Minibinder designs against a BON domain-containing protein from Mycoplana dimorpha

The starting design was a helical minibinder of 93 residues, modelled against a BON domain-containing protein from Mycoplana dimorpha. All structures and outcomes here were computed, with each design judged at its predicted interface, and none was measured.

Target sequence: MNADMSPDRGVDHLGLVESVRCALAMSPDIELAGIEVEAQGNDIVLRGTCRSALGAATARRIAEEIAGPEHVHTVIIIARDDDR

Starting binder: SELMRRFNRKAEEAEELIEEAGKISPELGEKFREMLERIKRGEASSESMNEFYREHANLVKGNEELRRLFYKIGRLLFEMIIIKEVIREELQQ

Modelled complex:
């Protein structure tokens, strides 16, 4: 028989992703503008490149305030021109 | 419907938080109220919220409690916009 469909799948998650994107864009630290926010299951992935560990930590802190620390993952590379 | 009940509960929660924000910043409370009413009428989009964040971010500078409220309210409003979009899509089927 026809399966029940729940149209609520992902609604809260998409709203979460958009709110984190906007919060990062509000940051006066322009380094955070290079951070992309992705949905992964019920979690958020922050992906991108920062010039400093402070910038990466700031982006993570903002996302954790919104989504909760257990739901935030980061794949952020600290890219310094003279380092490999 | 289930989605409409969820929308209404998020609206009630947002109204409570907007009132709290208004006690700290009456201007921000008024702006959030105006946006909430646009969302209820189906007249807002994710881009409307993006613009709202950009226009009003300065209102929370220097106030940690108000910034937390801004984020909480904003998340609820984004979620409500998405619920309206999903409901609209279902009615088209």
């Amino acid at each position: 028989m026809n399966a029940d469909m729940s149209p609520d799948r992902g609604v809260d998650h998409l709203g979460l992703v958009e709110s984190v994107r906007c919060a990062l864009a509000m940051s006066p630290d322009i380094e955070l503008a290079g951070i992309e926010v992705e949905a992964q299951g019920n979690d958020i992935v922050l992906r991108g490149t920062c010039r400093s560990a402070l910038g990466a930590a700031t982006a993570r802190r903002i996302a954790e305030e919104i989504a909760g620390p257990e739901h935030v993952h980061t794949v952020i590379i600290i890219a310094r021109d003279d380092d490999r | 419907s289930e989605l409409m009940r969820r929308f209404n509960r998020k609206a009630e929660e947002a109204e409570e938080l907007i009132e709290e924000a208004g006690k700290i910043s009456p201007e921000l409370g008024e702006k959030f109220r105006e946006m909430l009413e646009r969302i209820k009428r189906g007249e807002a989009s994710s881009e409307s919220m993006n613009e709202f964040y950009r226009e009003h971010a300065n209102l929370v500078k220097g106030n940690e409690e108000l910034r937390r409220l801004f984020y909480k309210i904003g998340r609820l409003l984004f979620e409500m916009i998405i619920i309206k979009e999903v409901i609209r899509e279902e009615l088209q089927q």

The binder lay against a helical face of the target. Its helix 4 ran along the target's V11 to C22 stretch and also reached M26, E65 and I66. Helix 3 met the target's C22 and M26, while R6 and K10 of helix 1 formed salt bridges with the target's acidic D8 and D12 patch. Each mutation below was made in the binder, on the best design so far, and compared with that design.

Design 1. F78->N replaced a helix 4 phenylalanine that rested against the target's G15, E18, S19 and C22. The design was predicted to bind more weakly, and it could not be placed reliably on the target. Glycine and serine leave room on a helix surface for a broad ring, and a small polar amide probably could not fill that space.

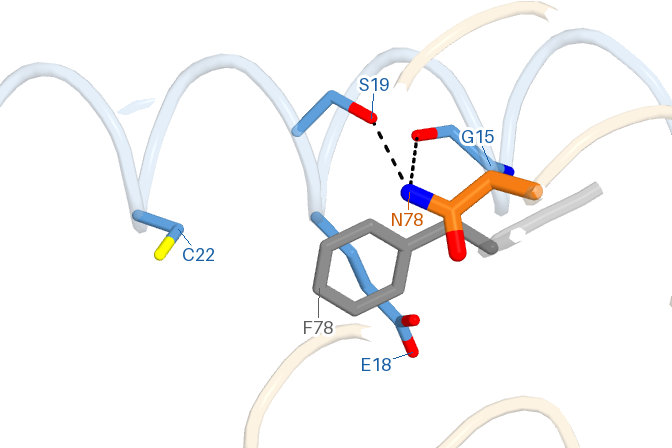
F78->N beside the target's G15, E18, S19 and C22, with the old side chain gray, the new one orange and target residues blue, as in all the close-ups. Throughout, dashed lines are the polar contacts of just the one model drawn; only those that persist from model to model count as bonds in the text.

Design 2. E79->N removed a negative charge from helix 4, where the glutamate touched the target's G15 and the similarly charged D12. The predicted effect was negative, and the binding mode became uncertain. Relief of charge repulsion should have helped, so the shorter side chain may have lost useful contact, or asparagine may have suited the helix less well.

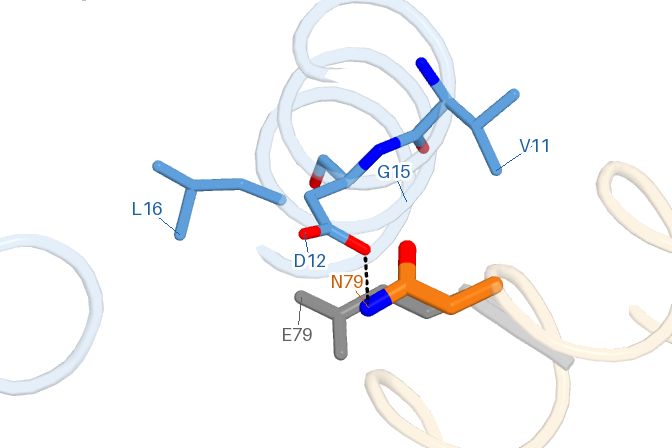
E79->N with the target's V11, D12, G15 and L16.

Design 3. V60->G took the side chain off a helix 3 position that only grazed the target's M26. This design ranked lower and had no dependable placement. So faint a contact hardly explains the result, but glycine is a poor helix former and may have loosened the binder itself.

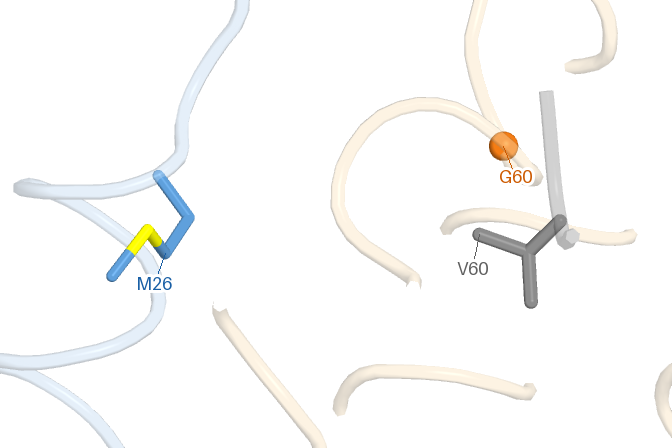
V60->G with the target's M26.

Design 4. E79->R reversed the charge of the glutamate next to the target's D12 and G15. The mutation was predicted to be deleterious, and the model could not settle on a bound arrangement. Arginine might have paired with D12, but with asparagine also ranking lower, simple charge matching did not account for this position.

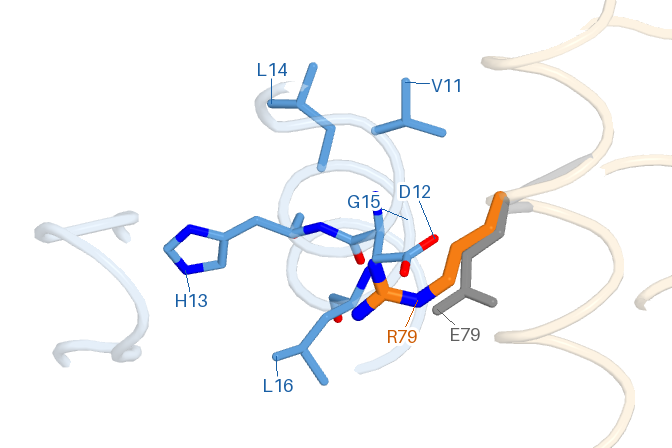
E79->R, laid onto the earlier design's pose, with the target's V11, D12, H13, L14, G15 and L16.

Design 5. Y53->K exchanged a helix 3 tyrosine, in contact with the target's C22 and M26, for a flexible, charged side chain. Predicted binding was worse, with no trustworthy position for the binder. Those sulfur-containing target residues form a nonpolar patch that probably suited an aromatic ring better than a lysine. The starting design remained the best so far.

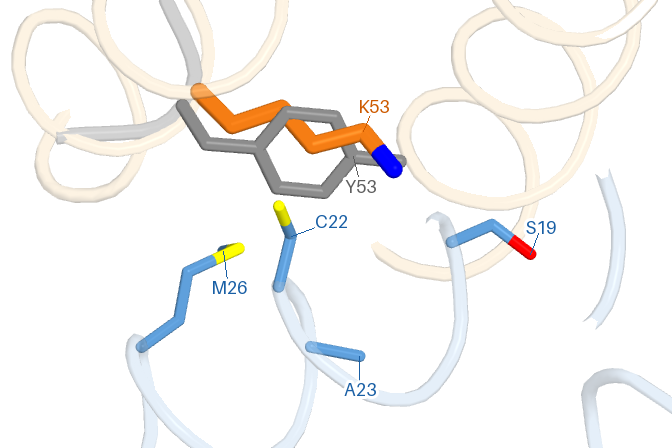
Y53->K, laid onto the earlier design's pose, with the target's S19, C22, A23 and M26.

Design 6. I82->F enlarged a helix 4 residue that sat against the target's V11 and L14. The design was predicted to bind more tightly and became the best so far. The phenylalanine kept both contacts and extended to the target's G15 and E18. One turn along from F78, it probably covered more of the open surface around the glycine.

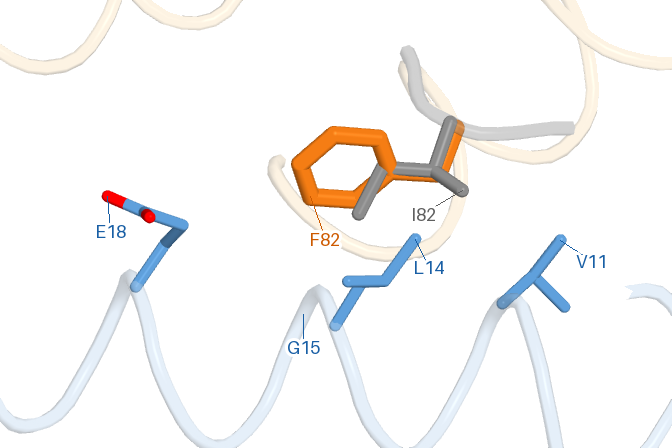
I82->F with the target's V11, L14, G15 and E18.

Design 7. Four mutations came together: Y53->F, A57->S, R75->K and I83->S. Y53 had touched the target's C22, A23 and M26, A57 its M26, and I83 its V11. R75 had lain against the target's L16 and hydrogen-bonded to the backbone of I66. The combination ranked lower and was dropped. F53 no longer reached A23, S57 still met M26, and S83 only brushed V11. K75 touched L16 and S19 but lacked the backbone hydrogen bond. Any of these changes could have contributed.

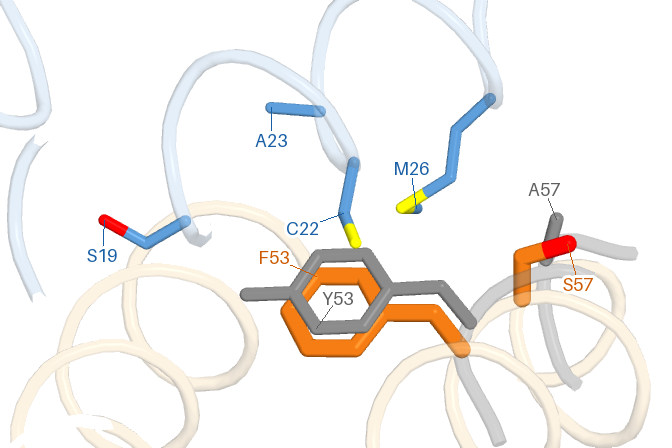
Y53->F and A57->S with the target's S19, C22, A23 and M26.

Design 8. A57->L put a larger nonpolar side chain where a helix 3 alanine met the target's M26. The predicted effect was positive, and the mutation was kept alongside F82. Leucine still touched M26, and its neighbors rearranged: the binder's R54 gained contact with that methionine, F70 and Y71 lost it, and Y71 picked up the target's E65. The leucine probably covered M26 more fully than alanine could.

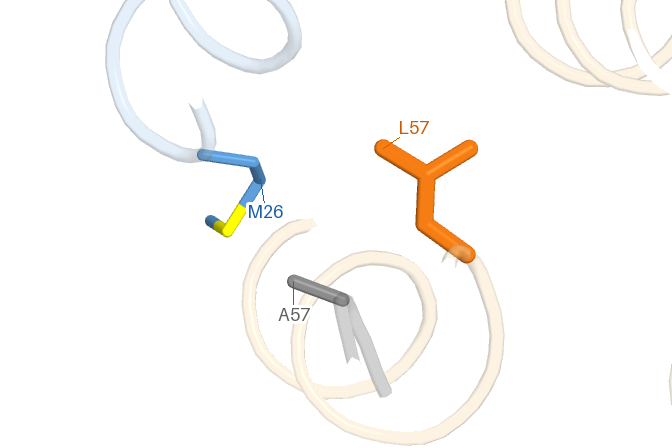
A57->L with the target's M26.

Design 9. N50->Y replaced a helix 3 asparagine whose partner was the target's C22. This design was predicted to bind better, so Y50 joined L57 and F82 in the best design so far. The tyrosine lay against both C22 and E18 of the target and formed a hydrogen bond to E18. A long aromatic side chain with a donor group seemed to suit this border between nonpolar and acidic surface.

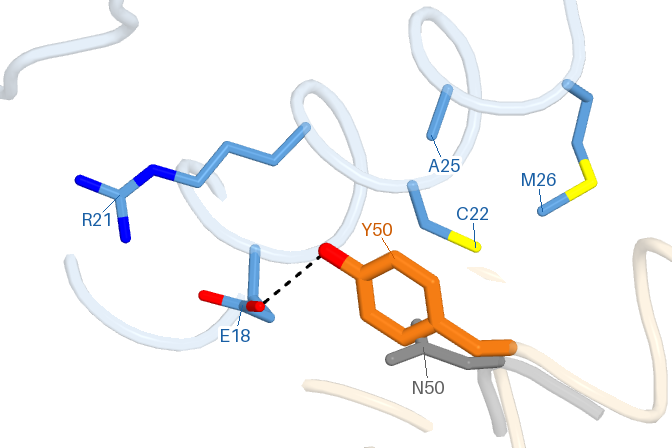
N50->Y with the target's E18, R21, C22, A25 and M26.

Design 10. Y50->V, Y53->R, L57->E and Y71->L were combined. The three helix 3 residues had together covered the target's E18, C22, A23 and M26, while Y71 on helix 4 had touched its A23, E65 and I66. The design was predicted to bind far more weakly, and no reliable complex emerged. Placing charges on the nonpolar patch while removing the Y50 hydrogen bond was a plausible cause, although no single mutation could be blamed.

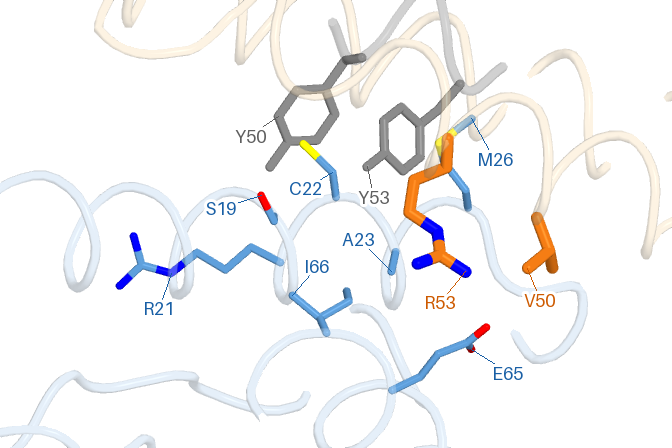
Y53->R and Y50->V with the target's S19, R21, C22, A23, M26, E65 and I66.

Design 11. L66->A shortened a helix 4 residue that had no lasting contact with the target. The mutation was predicted to be neutral and was not carried forward. Alanine also stayed clear of the target, and as a good helix former it presumably left the binder's shape intact.

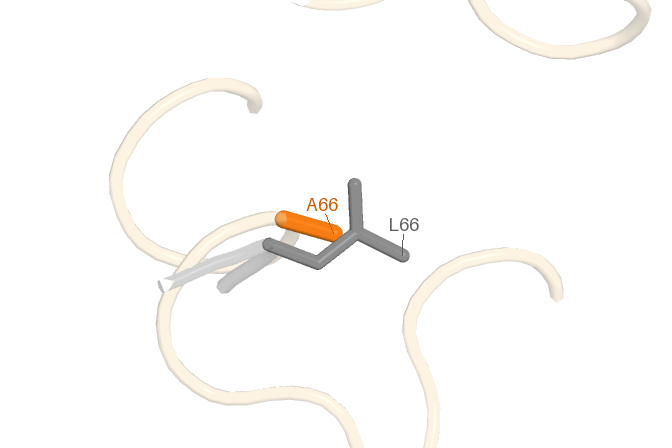
L66->A, with no target residue near enough to be drawn.

Design 12. R6->K and K10->L on helix 1 came with Y71->V and F78->Y on helix 4. R6 had formed a salt bridge with the target's D12, which K10 only grazed. Y71 had touched the target's A23, E65 and I66, and F78 its G15, E18, S19 and C22. The design ranked far lower, and its placement was too uncertain for contacts to be read. With several parts of the interface altered at once, the cause could not be assigned.

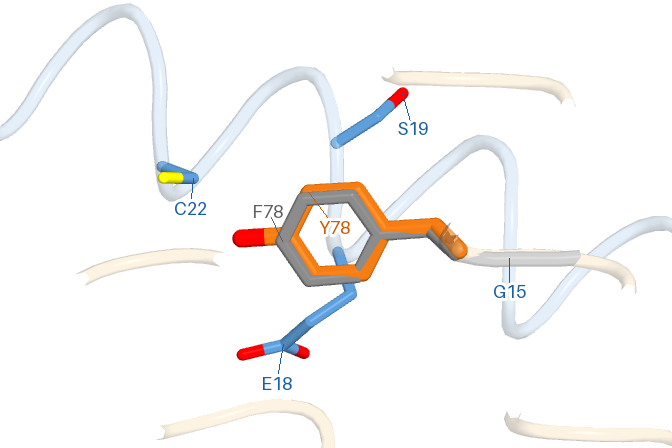
F78->Y, laid onto the earlier design's pose, with the target's G15, E18, S19 and C22.

Design 13. The mutations were K10->R, R54->L, R75->K and F78->N. K10 had been in faint contact with the target's D12, and R54 had rested on its M26. R75 had touched the target's L16 and I66, hydrogen-bonding to the latter's backbone, and F78 had covered the surface around G15 and S19. The predicted effect was strongly negative, with no well-defined binding mode. F78->N had been unfavorable alone in design 1 and was a likely contributor, though the others may have added to the loss.

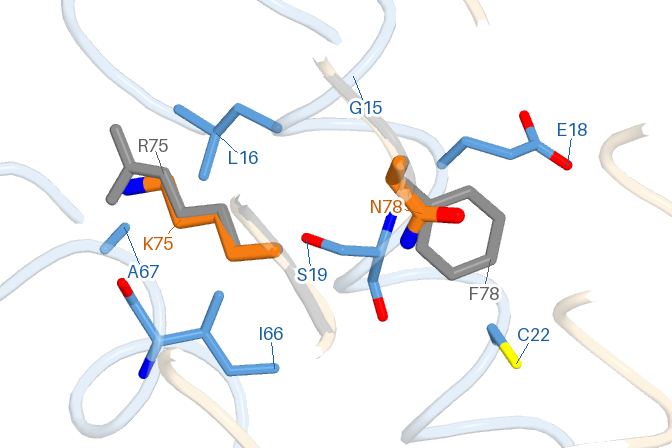
F78->N and R75->K, laid onto the earlier design's pose, with the target's G15, L16, E18, S19, C22, I66 and A67.

Design 14. Y50->D put a short acid in place of the tyrosine that touched the target's C22 and hydrogen-bonded to its E18. The design was predicted to bind much worse. Aspartate kept only a faint contact with C22, the binder shifted, and its Y53 came off the target's M26. Losing the ring and the donor while bringing a negative charge toward E18 probably explained the drop.

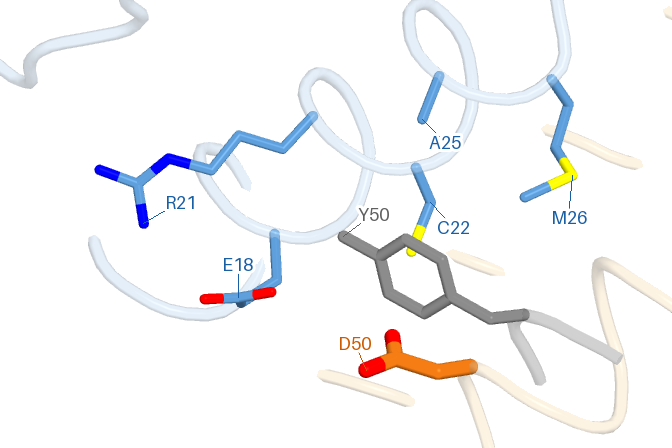
Y50->D with the target's E18, R21, C22, A25 and M26.

Design 15. L3->E changed a helix 1 leucine that had touched the target's D8 at the start but had no consistent partner in the best design so far. The ranking was essentially unchanged, and leucine was retained. The glutamate sat near the like charge of D8 at little apparent cost, perhaps because this edge of the interface was open to solvent.

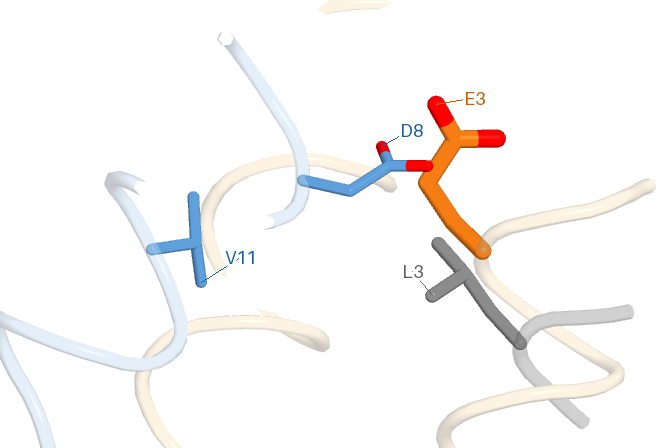
L3->E with the target's D8 and V11.

Design 16. E79->K introduced a positive charge at the helix 4 glutamate, which at this stage touched the target's G15. The mutation was predicted to be strongly deleterious, leaving the binder without a credible placement. Asparagine, arginine and lysine had now all ranked below glutamate, despite the acidic target residue D12 nearby. The contacts did not explain this preference.

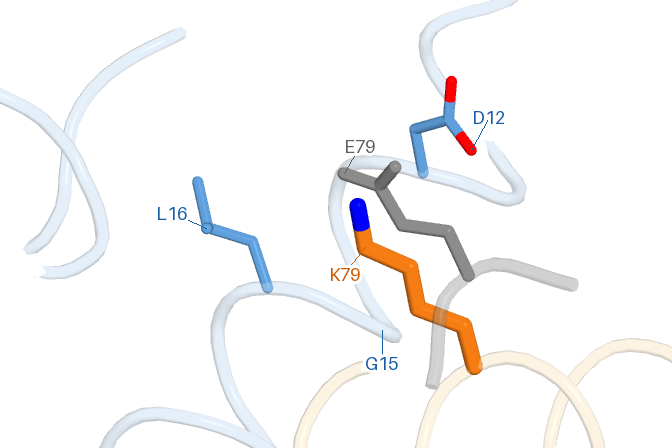
E79->K with the target's D12, G15 and L16.

Design 17. F78->Y, this time alone, added a hydroxyl to the ring lying against the target's G15, E18, S19 and C22. Predicted binding was much weaker. The tyrosine lost C22, and the binder's Y50 lost its contact and hydrogen bond with E18, while Y53 left A23. New contacts from Y50 to the target's M26 and from E79 to its D12 did not compensate. Together with the asparagine result, this suggested a snug site with little tolerance for polar groups.

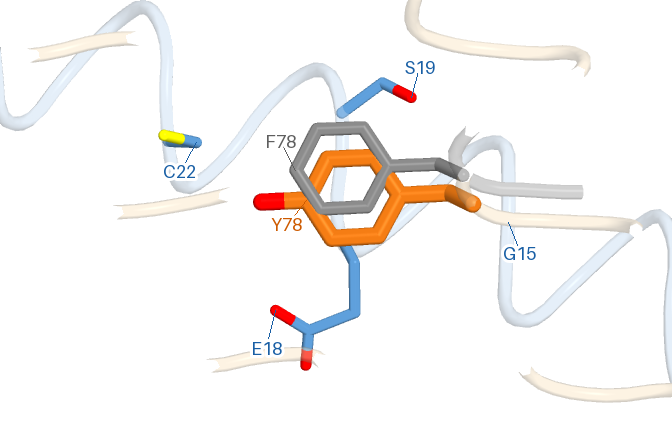
F78->Y with the target's G15, E18, S19 and C22.

Design 18. K31->R, Y50->W, R67->Y and Y71->L were made together. K31, on helix 2, had no regular target contact, and Y50 had touched the target's C22 and hydrogen-bonded to E18. R67 had formed a salt bridge with the target's E65, and Y71 had touched A23, E65 and I66. The design ranked higher, and all four mutations were carried forward. W50 kept the hydrogen bond and spread across the target's E18, R21, C22, A25 and M26, while the binder's S46 gained a hydrogen bond to E18. L71 retained E65 and I66, but both it and Y53 lost A23. Y67 gave up the salt bridge and only skimmed the target's I62, and R31 stayed out of contact. The broader tryptophan ring was a plausible source of the gain, but it was never tested alone.

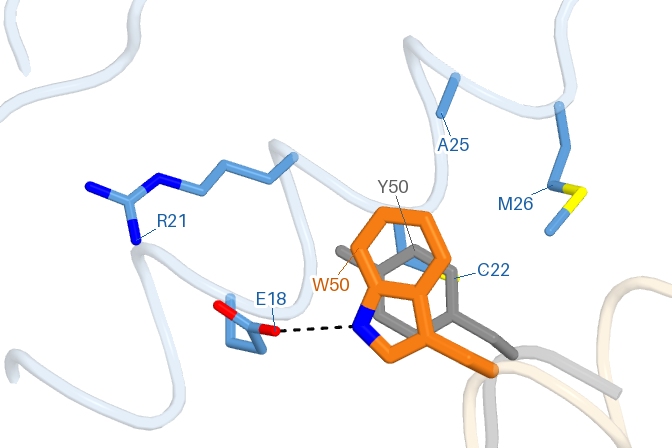
Y50->W with the target's E18, R21, C22, A25 and M26.

Design 19. F82->Q swapped the ring lying on the target's L14, G15 and E18 for a polar amide. The design was predicted to bind far worse and could not be positioned with confidence, so F82 stayed. Phenylalanine had now outranked both isoleucine and glutamine, which suggested that this spot favored a broad nonpolar surface.

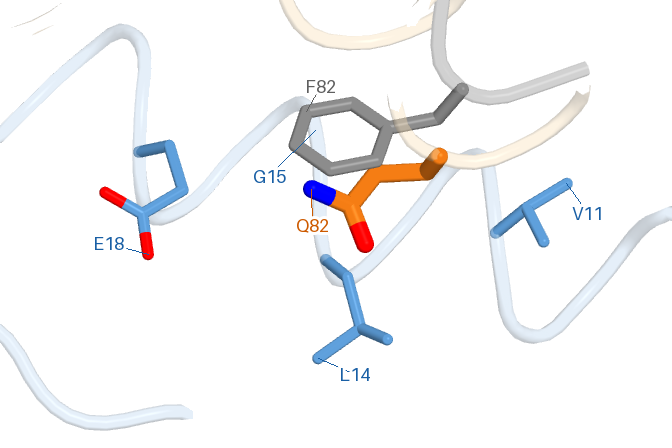
F82->Q with the target's V11, L14, G15 and E18.

Design 18 was the best overall. It ranked far above the start and had a confidently predicted interface, carrying K31->R, N50->W, A57->L, R67->Y, Y71->L and I82->F relative to the starting sequence.

Final binder: SELMRRFNRKAEEAEELIEEAGKISPELGERFREMLERIKRGEASSESMWEFYREHLNLVKGNEELYRLFLKIGRLLFEMIFIKEVIREELQQ

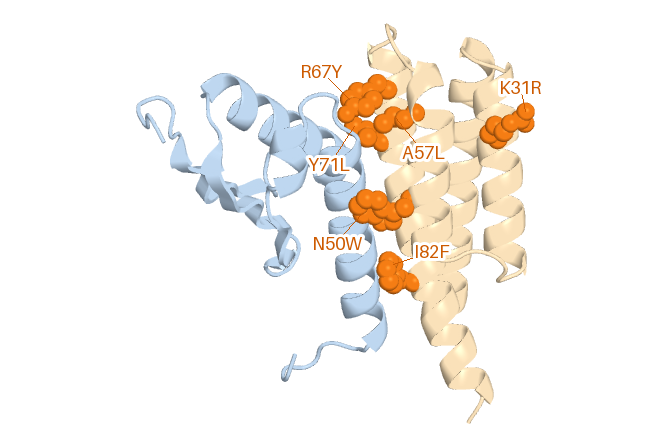
The whole final complex, with the target pale blue, the binder pale orange and the side chains that differ from the start shown as orange spheres.

The predictions favor a binder that covers the target's helix from V11 to M26 with large nonpolar and aromatic side chains. On binder helix 4, that means phenylalanine at both 78 and 82, on the surface around the target's G15. On helix 3, they favor a large aromatic hydrogen-bond donor at 50, reaching the target's E18 and C22, with tyrosine at 53 and leucine at 57 against its M26.

Around this core, the final model kept the binder's I83 and V86 on the target's V11, R6 and K10 paired with its D8 and D12 patch, K72 paired with E65, and R75 bonded to the backbone of I66. None of these was changed alone, so their individual value is less certain. Binder positions 3 and 66 each tolerated the one substitution tried.

The predictions argue against asparagine or even tyrosine at 78, glutamine at 82, aspartate at 50, lysine at 53 and glycine at 60. They also favor keeping E79, where the apparent charge clash with the target's D12 was a poor guide to the outcome.